Researcher: An exposed loop proline, with a histidine beside it, marks the site on our target, a cupin domain-containing protein from Pseudonocardiaceae. The binder is an antibody Fv.

The target sequence is: MSNSDSAAGTGPAVWSAVPGEMEWTAYEDPHLPSGENAAQVKILAANVFLARFPPGFSAPAHAHPHDTVYHVTKGRIRFGDEGWFAAGSVRGVSAGHEYGPEEADADVGAEFLLVSSGPIDILWAE

The starting heavy and light chains are: VH: QVQLVQSGAEVKKPGSSVKVSCKASGYTVTDRFLHWVRQAPGQGLEWMGIINPYKGETYYNQRFKGRVTITADESTSTAYMELSSLRSEDTAVYYCAREAPPFKNLDYWGQGTLVTVSS VL: DIVMTQTPLSLSVTPGQPASISCRSSQSLLDSQNLNDLHWYLQKPGQSPQLLIYKGFFQYSGVPDRFSGSGSGTDFTLKISRVEAEDVGVYYCMQSLEYPWTFGQGTKLEIK

Computed backbone of the complex, before any changes:
């Protein structure tokens, strides 16, 4: 659905996505690995991403400008000293709270749904 | 608050070079890809190139045939664009602009630097 | 290079009335995720460009709700539901699907 009918100038009132019909694309950021080691995303909305980390992926400590929830769907993720979150886990973090490093399982990586209370962005620590 | 502050206007002779600076504040220059865009008087916008200021990797618009060099200095939080072998058609306002990942748009722009190339 | 063509190049609007600006690309701007790598900027007189709409229809933070984007593939529209005096300037579309990134020629909006 396009937002051609939106009078408010934001996204459409109703939207949907079929992730199986989308392709993964690299998430490019100066602090993150590129190429085959890159994090990958399917952008469903400004505030809703599916993400995939290749095996052994690591991102430096960071925060998000909005409240953010992870729902892990494959593999597992570790957020610094919070321990591992396996598939099925739901983990939330408040806006501005720094955490990390954010690491994926060494053998299988991870996939997760990311939902935020506003547009997803990364605030790198230091 | 994020800000990109550029160096002042310059008057140059044909055949010379110019180096425009872009100082980032409110964020660390290495945290985002940075682009350079120019605008000739009364004309539209023309993309010049991009730098990954953390890794130093660059890609340039082939229109400039190797005359553009973009660099960054983390210690001063400053990026630079150098344009060599200047011609009168290089007279323009030069902008630095920050990329917002992952949407590949330009969310913050410098105030612009007028470079005038005249005999 | 992807050619971006804007129409009209100049637009004169009575305050409070709607305005519509078109942008056409020489090839589809749909990415592998079926989102369009098309963005809209406003350059107010004497100022640098500012982001209004990204990815065809997402409103950038702080942009008034009267601005909206629509379209897909090769044809895109920026709409202003009620033009205000502060909306005066030149509007540009930009594609970021492939290098070099390219802009439309601009549409100058004036108040009559």
């Amino acid at each position: 659905m396009s937002n051609s009918d939106s009078a408010a100038g934001t996204g459409p009132a109703v939207w949907s996505a079929v992730p199986g019909e989308m392709e993964w694309t690299a998430y490019e950021d100066p602090h993150l690995p590129s190429g085959e080691n890159a994090a990958q995303v399917k952008i469903l909305a400004a505030n809703v991403f599916l993400a995939r980390f290749p095996p052994g992926f690591s991102a430096p400590a960071h925060a998000h400008p909005h409240d953010t929830v992870y729902h892990v769907t494959k593999g597992r993720i570790r957020f610094g000293d919070e321990g591992w979150f396996a598939a099925g886990s739901v983990r939330g973090v408040s806006a501005g709270h720094e955490y990390g490093p954010e690491e994926a399982d060494a053998d299988v990586g991870a996939e997760f749904l990311l939902v935020s209370s506003g547009p997803i962005d990364i605030l790198w620590a230091e | 608050q994020v800000q990109l502050v550029q160096s002042g206007a310059e008057v140059k002779k044909p055949g010379s070079s110019v180096k425009v600076s872009c100082k980032a504040s409110g964020y660390t220059v290495t945290d985002r890809f940075l682009h350079w865009v120019r605008q000739a008087p009364g004309q539209g916008l023309e993309w010049m190139g991009i730098i990954n200021p953390y890794k130093g990797e660059t890609y340039y618009n082939q229109r400039f045939k190797g005359r553009v060099t973009i660099t960054a200095d983390e210690s001063t939080s400053t990026a630079y664009m150098e344009l060599s072998s200047l011609r009168s058609e290089d007279t323009a306002v030069y902008y630095c602009a920050r990329e917002a990942p992952p949407f590949k748009n330009l969310d913050y722009w410098g105030q612009g630097t007028l470079v005038t190339v005249s005999s | 290079d992807i050619v971006m063509t804007q129409t009209p190049l100049s637009l004169s609007v009575t305050p409070g009335q709607p305005a519509s600006i078109s942008c056409r690309s020489s090839q589809s701007l749909l990415d592998s995720q079926n989102l369009n790598d098309l963005h809209w900027y406003l350059q107010k007189p004497g100022q640098s460009p500012q982001l209004l709409i990204y990815k065809g229809f997402f409103q950038y933070s702080g942009v008034p709700d009267r601005f909206s984007g629509s379209g897909s593939g090769t044809d895109f529209t920026l709409k202003i539901s009620r033009v205000e005096a502060e909306d005066v300037g030149v509007y540009y579309c930009m594609q970021s699907l492939e290098y070099p990134w390219t802009f439309g020629q601009g549409t100058k909006l004036e108040i009559k």

Modeller: The structures, and every verdict on binding, are computed rather than measured. Numbering runs sequentially along each chain, without an antibody scheme. Binder residues are marked heavy or light, and all others are the target's. That proline is Pro30, initially surrounded by heavy Phe33, Asn52 and Tyr54.

Researcher: Round 1 makes heavy P53L and K55T. Heavy Pro53 grazes Pro30, and heavy Lys55 hydrogen-bonds to the Leu32 backbone. How does predicted affinity change?

Modeller: It falls sharply, and the parent sequence, our best so far, stays. The variant cannot be placed reliably, so its contacts are unknown. Threonine may be too short for the hydrogen bond, or losing proline may loosen the loop.

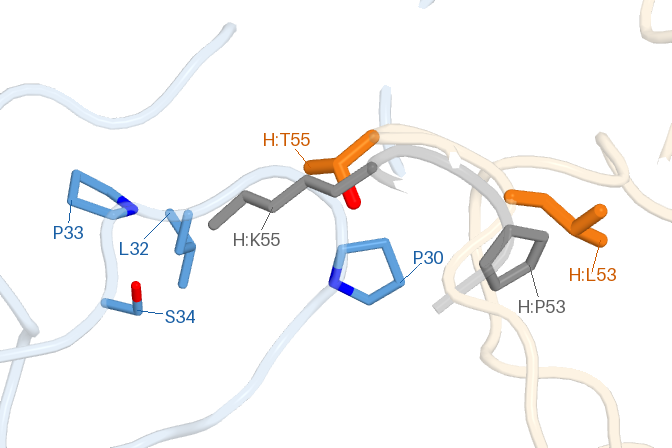
Heavy K55T and P53L, old side chains in gray and new in orange, with target Pro30, Leu32, Pro33 and Ser34 in blue. Dashes in these pictures mark polar contacts in a single prediction; the text goes by what most predictions agree on, which may be fewer bonds.

Researcher: Round 2 makes heavy N52S, P101A and F103W. Heavy Asn52 rests on Pro30, heavy Pro101 skims Tyr27 through Asp29, and heavy Phe103 lies against Ile43 and Phe49. True or false: predicted binding weakens.

Modeller: True, by a wide margin, and all three are dropped. No dependable binding mode emerges. Tryptophan could crowd the hydrophobic patch, though any of the substitutions might be responsible.

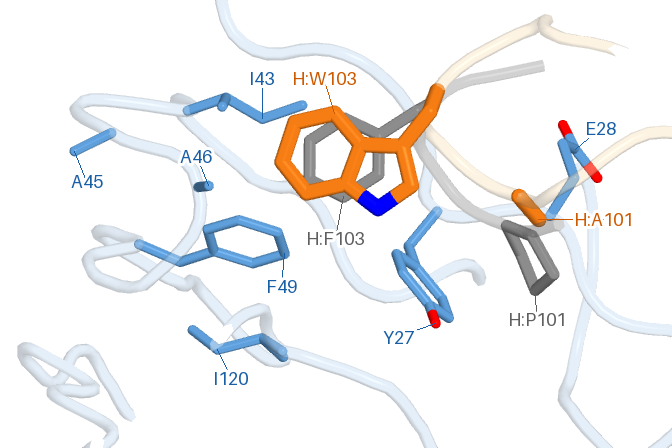
Heavy F103W and P101A, with target residues including Tyr27, Ile43 and Phe49.

Researcher: Round 3 pairs heavy D31E with light F57H. Heavy Asp31 hydrogen-bonds to His31 and leans on Trp124, while light Phe57 meets Gly11. Does this raise modelled binding?

Modeller: It doesn't; it lowers it, so the parent sequence stands. The complex is too uncertain to read. Glutamate keeps the charge, but its extra carbon may misalign the hydrogen bond, and the light substitution may also contribute.

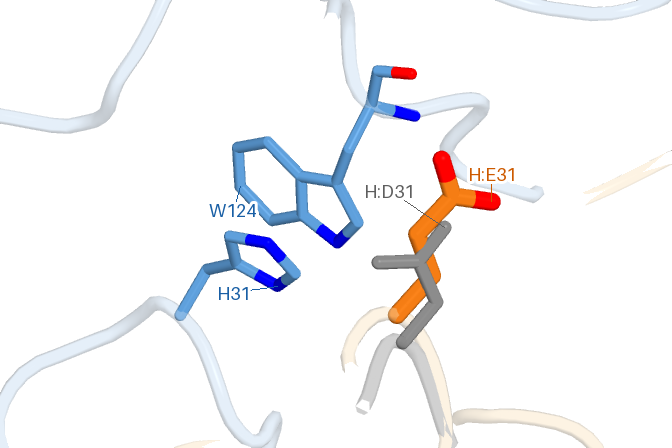
Heavy D31E beside target His31 and Trp124.

Researcher: Round 4 makes heavy P101W and light F57L, replacing the proline near Tyr27 and the ring against Gly11. What happens to predicted affinity?

Modeller: It holds about steady, and neither is kept. The antibody shifts, with heavy Trp101 contacting Tyr27, Phe49, Ile120 and Asp121. Light Leu57 has no lasting contact, and heavy Pro102 leaves Tyr27. Gains and losses plausibly cancel.

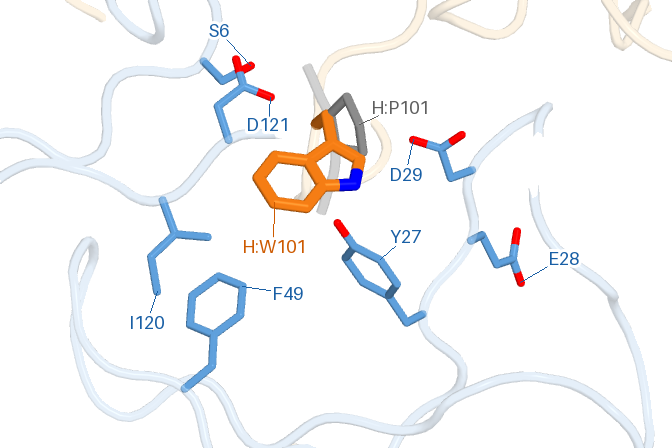
Heavy P101W, with target residues including Tyr27, Phe49, Ile120 and Asp121.

Researcher: Round 5 makes heavy D31H and F33N. Heavy Asp31 engages His31 and Trp124, and heavy Phe33 covers Glu28, Asp29 and Pro30. True or false: the binder is predicted to weaken.

Modeller: True, greatly, and both are discarded. Without a trustworthy structure, I can only suggest that asparagine cannot replace the ring's broad surface, or that histidine pairs poorly with target His31.

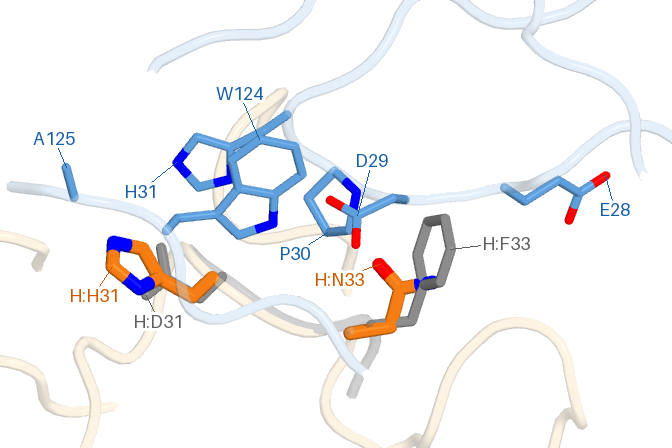
Heavy D31H and F33N near target Glu28 through His31 and Trp124.

Researcher: Round 6 makes heavy N52D, at the Pro30 contact, and heavy F103L, at the contact with Ile43 and Phe49. Say whether computed binding rises.

Modeller: It doesn't; it drops steeply, so neither carries forward. The binding geometry is unresolved. A charge may be costly against nonpolar proline, and leucine may cover the hydrophobic patch less fully.

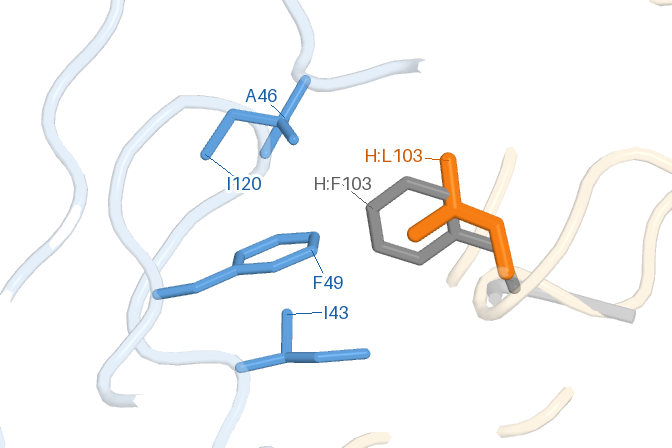
Heavy F103L with target Ile43, Ala46, Phe49 and Ile120.

Researcher: Round 7 makes heavy E57K and light N34G. Heavy Glu57 has no stable target partner, and light Asn34 just brushes Glu21. Describe the change in predicted affinity.

Modeller: It stays about level, and the parent sequence remains. Neither new residue holds on to the target, although heavy Pro101 settles against Tyr27. Both positions seem peripheral.

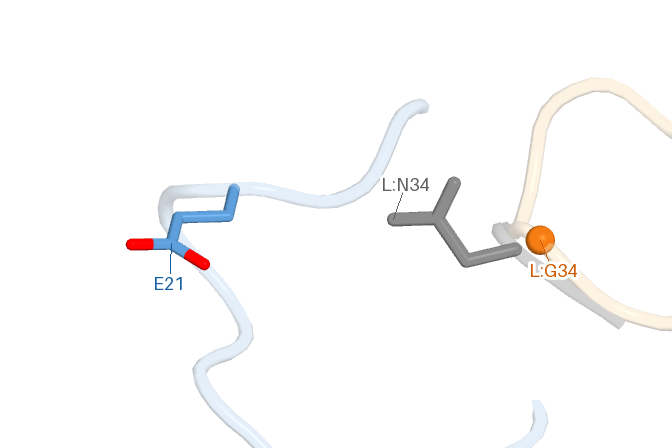
Light N34G near target Glu21.

Researcher: Round 8 makes heavy D31Y and F103D, replacing the aspartate at His31 and Trp124 and the ring on Ile43 and Phe49. True or false: expected binding weakens.

Modeller: True, severely, and both are rejected. No credible placement emerges. Burying a carboxylate against hydrophobic residues is probably expensive, and tyrosine may not fit where aspartate does.

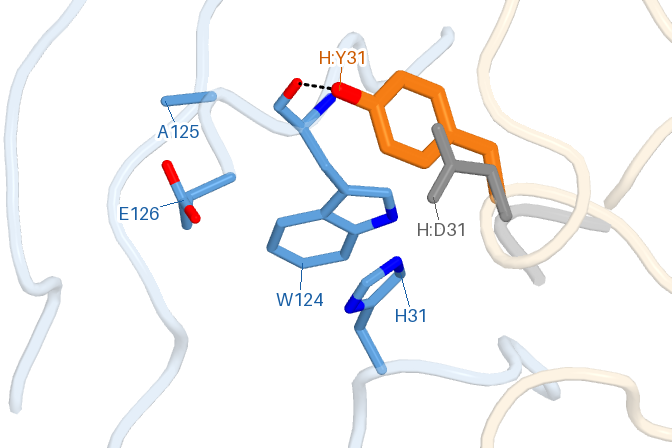
Heavy D31Y with target His31, Trp124, Ala125 and Glu126.

Researcher: Round 9 combines heavy F33N and N52D, where both original residues press against Pro30. Does that raise predicted binding?

Modeller: It doesn't; it lowers it greatly, and the parent sequence is unchanged. The arrangement is again uncertain, but a more polar, charged surface probably cradles the proline poorly.

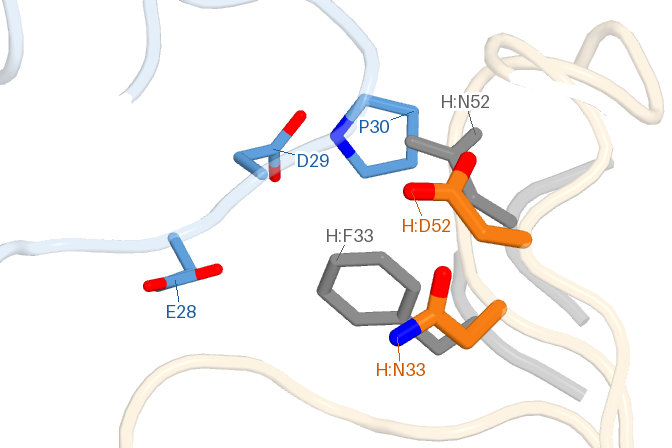
Heavy F33N and N52D beside target Glu28, Asp29 and Pro30.

Researcher: Round 10 makes heavy T28S, T30I and A100R. Heavy Thr28 grazes Glu126, heavy Thr30 skims Pro30 and His31, and heavy Ala100 has no consistent contact. How does predicted affinity respond?

Modeller: It rises, and all three enter the parent sequence. Heavy Ile30 rests against His31, heavy Arg100 just reaches Pro119 and Ile120, and heavy Ser28 has no regular partner. Heavy Pro101 gains Tyr27, while light Gln33 loses its packing against Ile43. Isoleucine's larger nonpolar surface may help, as may a positive charge near Asp121, but neither is isolated.

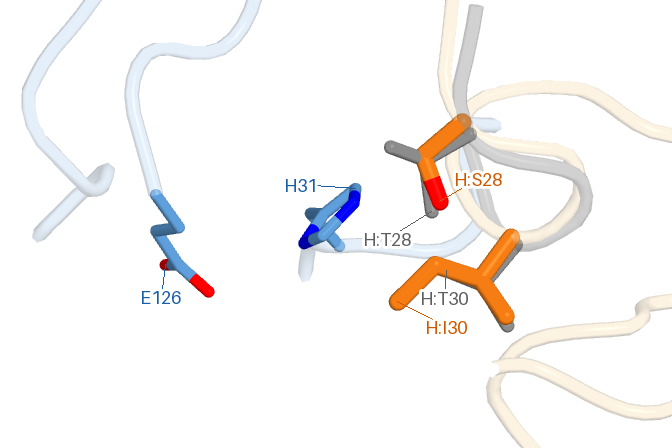
Heavy T30I and T28S with target His31 and Glu126.

Researcher: Round 11 makes light N34G and F58M. Light Asn34 brushes Glu21, and light Phe58 now sits against Ala45 and Ala46. True or false: modelled binding weakens.

Modeller: False, it strengthens, and both are kept. Light Gly34 has no persistent contact, and light Met58 only grazes Ile43. However, light Ser32 gains a hydrogen bond to the Trp24 backbone, and light Gln33 regains its Ile43 packing, so the benefit may come from the loop resettling. Light N34G also appears in the neutral seventh round, but with a different partner and parent sequence, so the credit stays unassigned.

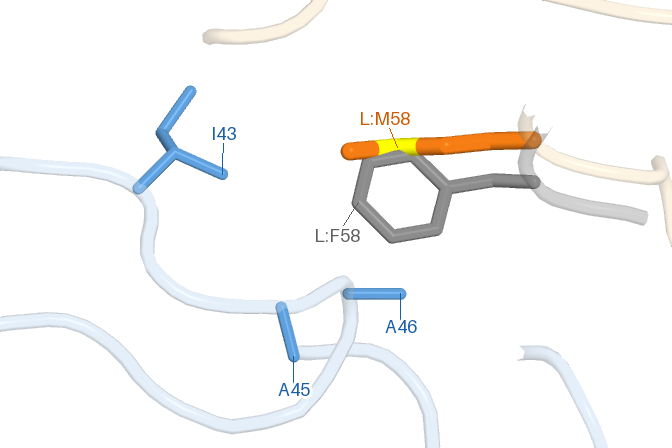
Light F58M with target Ile43, Ala45 and Ala46.

Researcher: Round 12 makes heavy N105D and light Y54R. Heavy Asn105 lacks a stable target contact, and light Tyr54, in the framework, just reaches Ala46. Say whether predicted binding rises.

Modeller: It does, and both join the parent sequence. Neither new residue steadily touches the target, so their own contacts don't explain it. Elsewhere, heavy Arg100 now lies against Asp121 and heavy Pro102 against Val41, suggesting an indirect adjustment of the third heavy-chain loop.

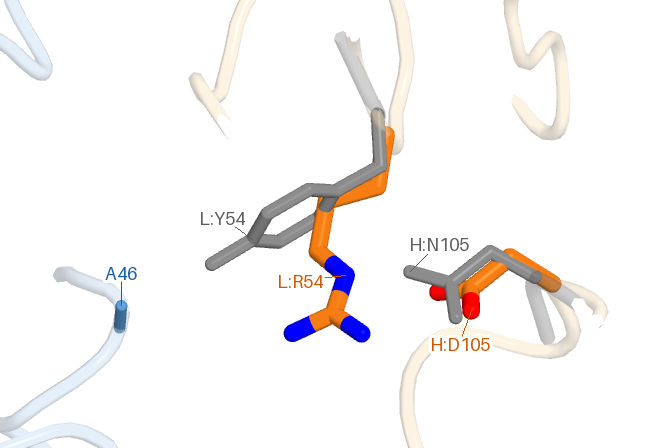
Light Y54R and heavy N105D with target Ala46.

Researcher: Round 13 makes heavy R100W with light M58R and Q59Y. Heavy Arg100 forms a salt bridge with Asp121 and hydrogen-bonds to the Ile120 backbone. Light Met58 skims Asp5 and Ile43, and light Gln59 has no lasting partner. What does predicted affinity do?

Modeller: It falls a long way, and none is retained. Heavy Trp100 meets Pro119 and hydrogen-bonds to Asp121, light Arg58 grazes Thr10 and Gly11, and light Tyr59 rests on Ala45. But the antibody shifts, and heavy Pro102 loses Val41 and Ile43. The new contacts probably cannot repay the lost packing and salt bridge.

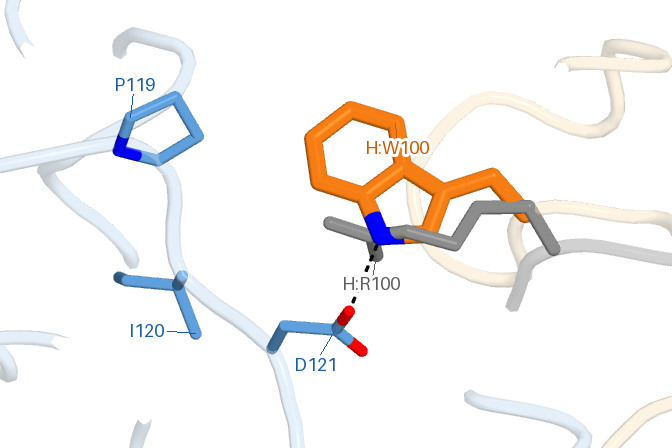
Heavy R100W with target Pro119, Ile120 and Asp121.

Researcher: Round 14 makes heavy R32H and light F57W. Heavy Arg32 also forms a salt bridge with Asp121, and light Phe57 now contacts Asn3 and Asp5. True or false: computed binding weakens.

Modeller: True, so both are dropped. Heavy His32 merely brushes Pro30, and light Trp57 lies on Pro12. Histidine is shorter than arginine and mostly uncharged, making the lost salt bridge a likely cause, though the tryptophan may share the blame.

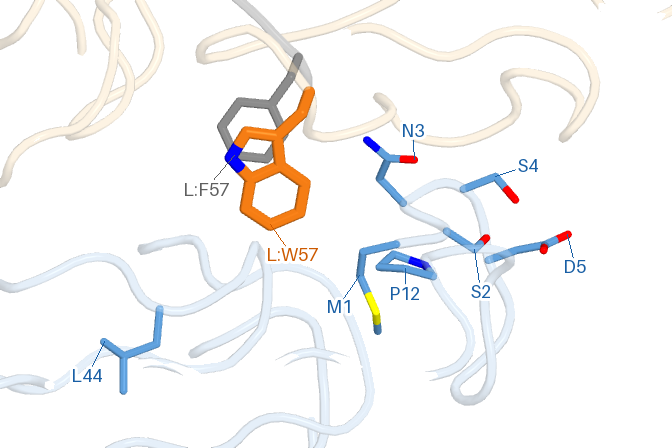
Light F57W, with target residues including Asn3, Asp5 and Pro12.

Researcher: Which design comes out best overall?

Modeller: The one from round 12, carrying heavy T28S, T30I, A100R and N105D with light N34G, Y54R and F58M. It is predicted to bind far better than the start, with a confidently modelled interface.

Its sequence is: VH: QVQLVQSGAEVKKPGSSVKVSCKASGYSVIDRFLHWVRQAPGQGLEWMGIINPYKGETYYNQRFKGRVTITADESTSTAYMELSSLRSEDTAVYYCARERPPFKDLDYWGQGTLVTVSS VL: DIVMTQTPLSLSVTPGQPASISCRSSQSLLDSQGLNDLHWYLQKPGQSPQLLIRKGFMQYSGVPDRFSGSGSGTDFTLKISRVEAEDVGVYYCMQSLEYPWTFGQGTKLEIK

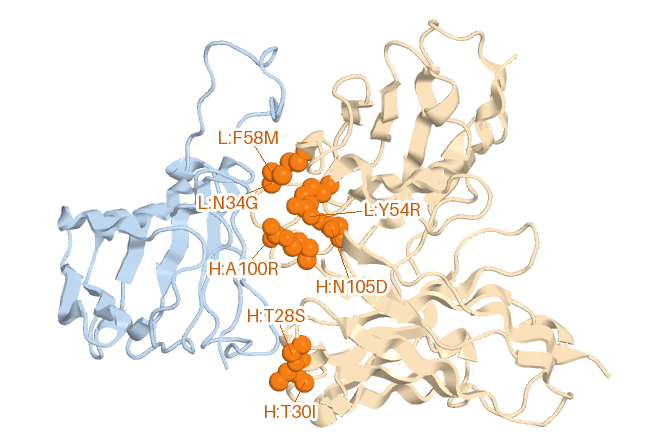
The whole final complex, target pale blue and binder pale orange, with side chains that differ from the start as orange spheres.

Researcher: What does this target want from a binder?

Modeller: Since substitutions always come in groups here, single-position preferences are inferences. Around Pro30 and His31, the predictions favor aromatic rings at heavy Phe33 and Tyr54, neutral heavy Asn52, nonpolar heavy Ile30 and short, acidic heavy Asp31, with heavy Lys55 reaching the Leu32 backbone. At Asp121, they favor the long, positive side chains of heavy Arg32 and Arg100. The hydrophobic patch around Ile43 and Phe49 suits heavy Pro102 and Phe103, while light Ser32 and Gln33 supply hydrogen bonds to the target backbone.

The predictions argue against designs that strip the ring from heavy Phe33, resize or charge heavy Phe103, replace heavy Asp31 or Asn52, or remove either arginine. They favor preserving that core and varying its edges, where even residues without direct contacts may help their neighbours fit.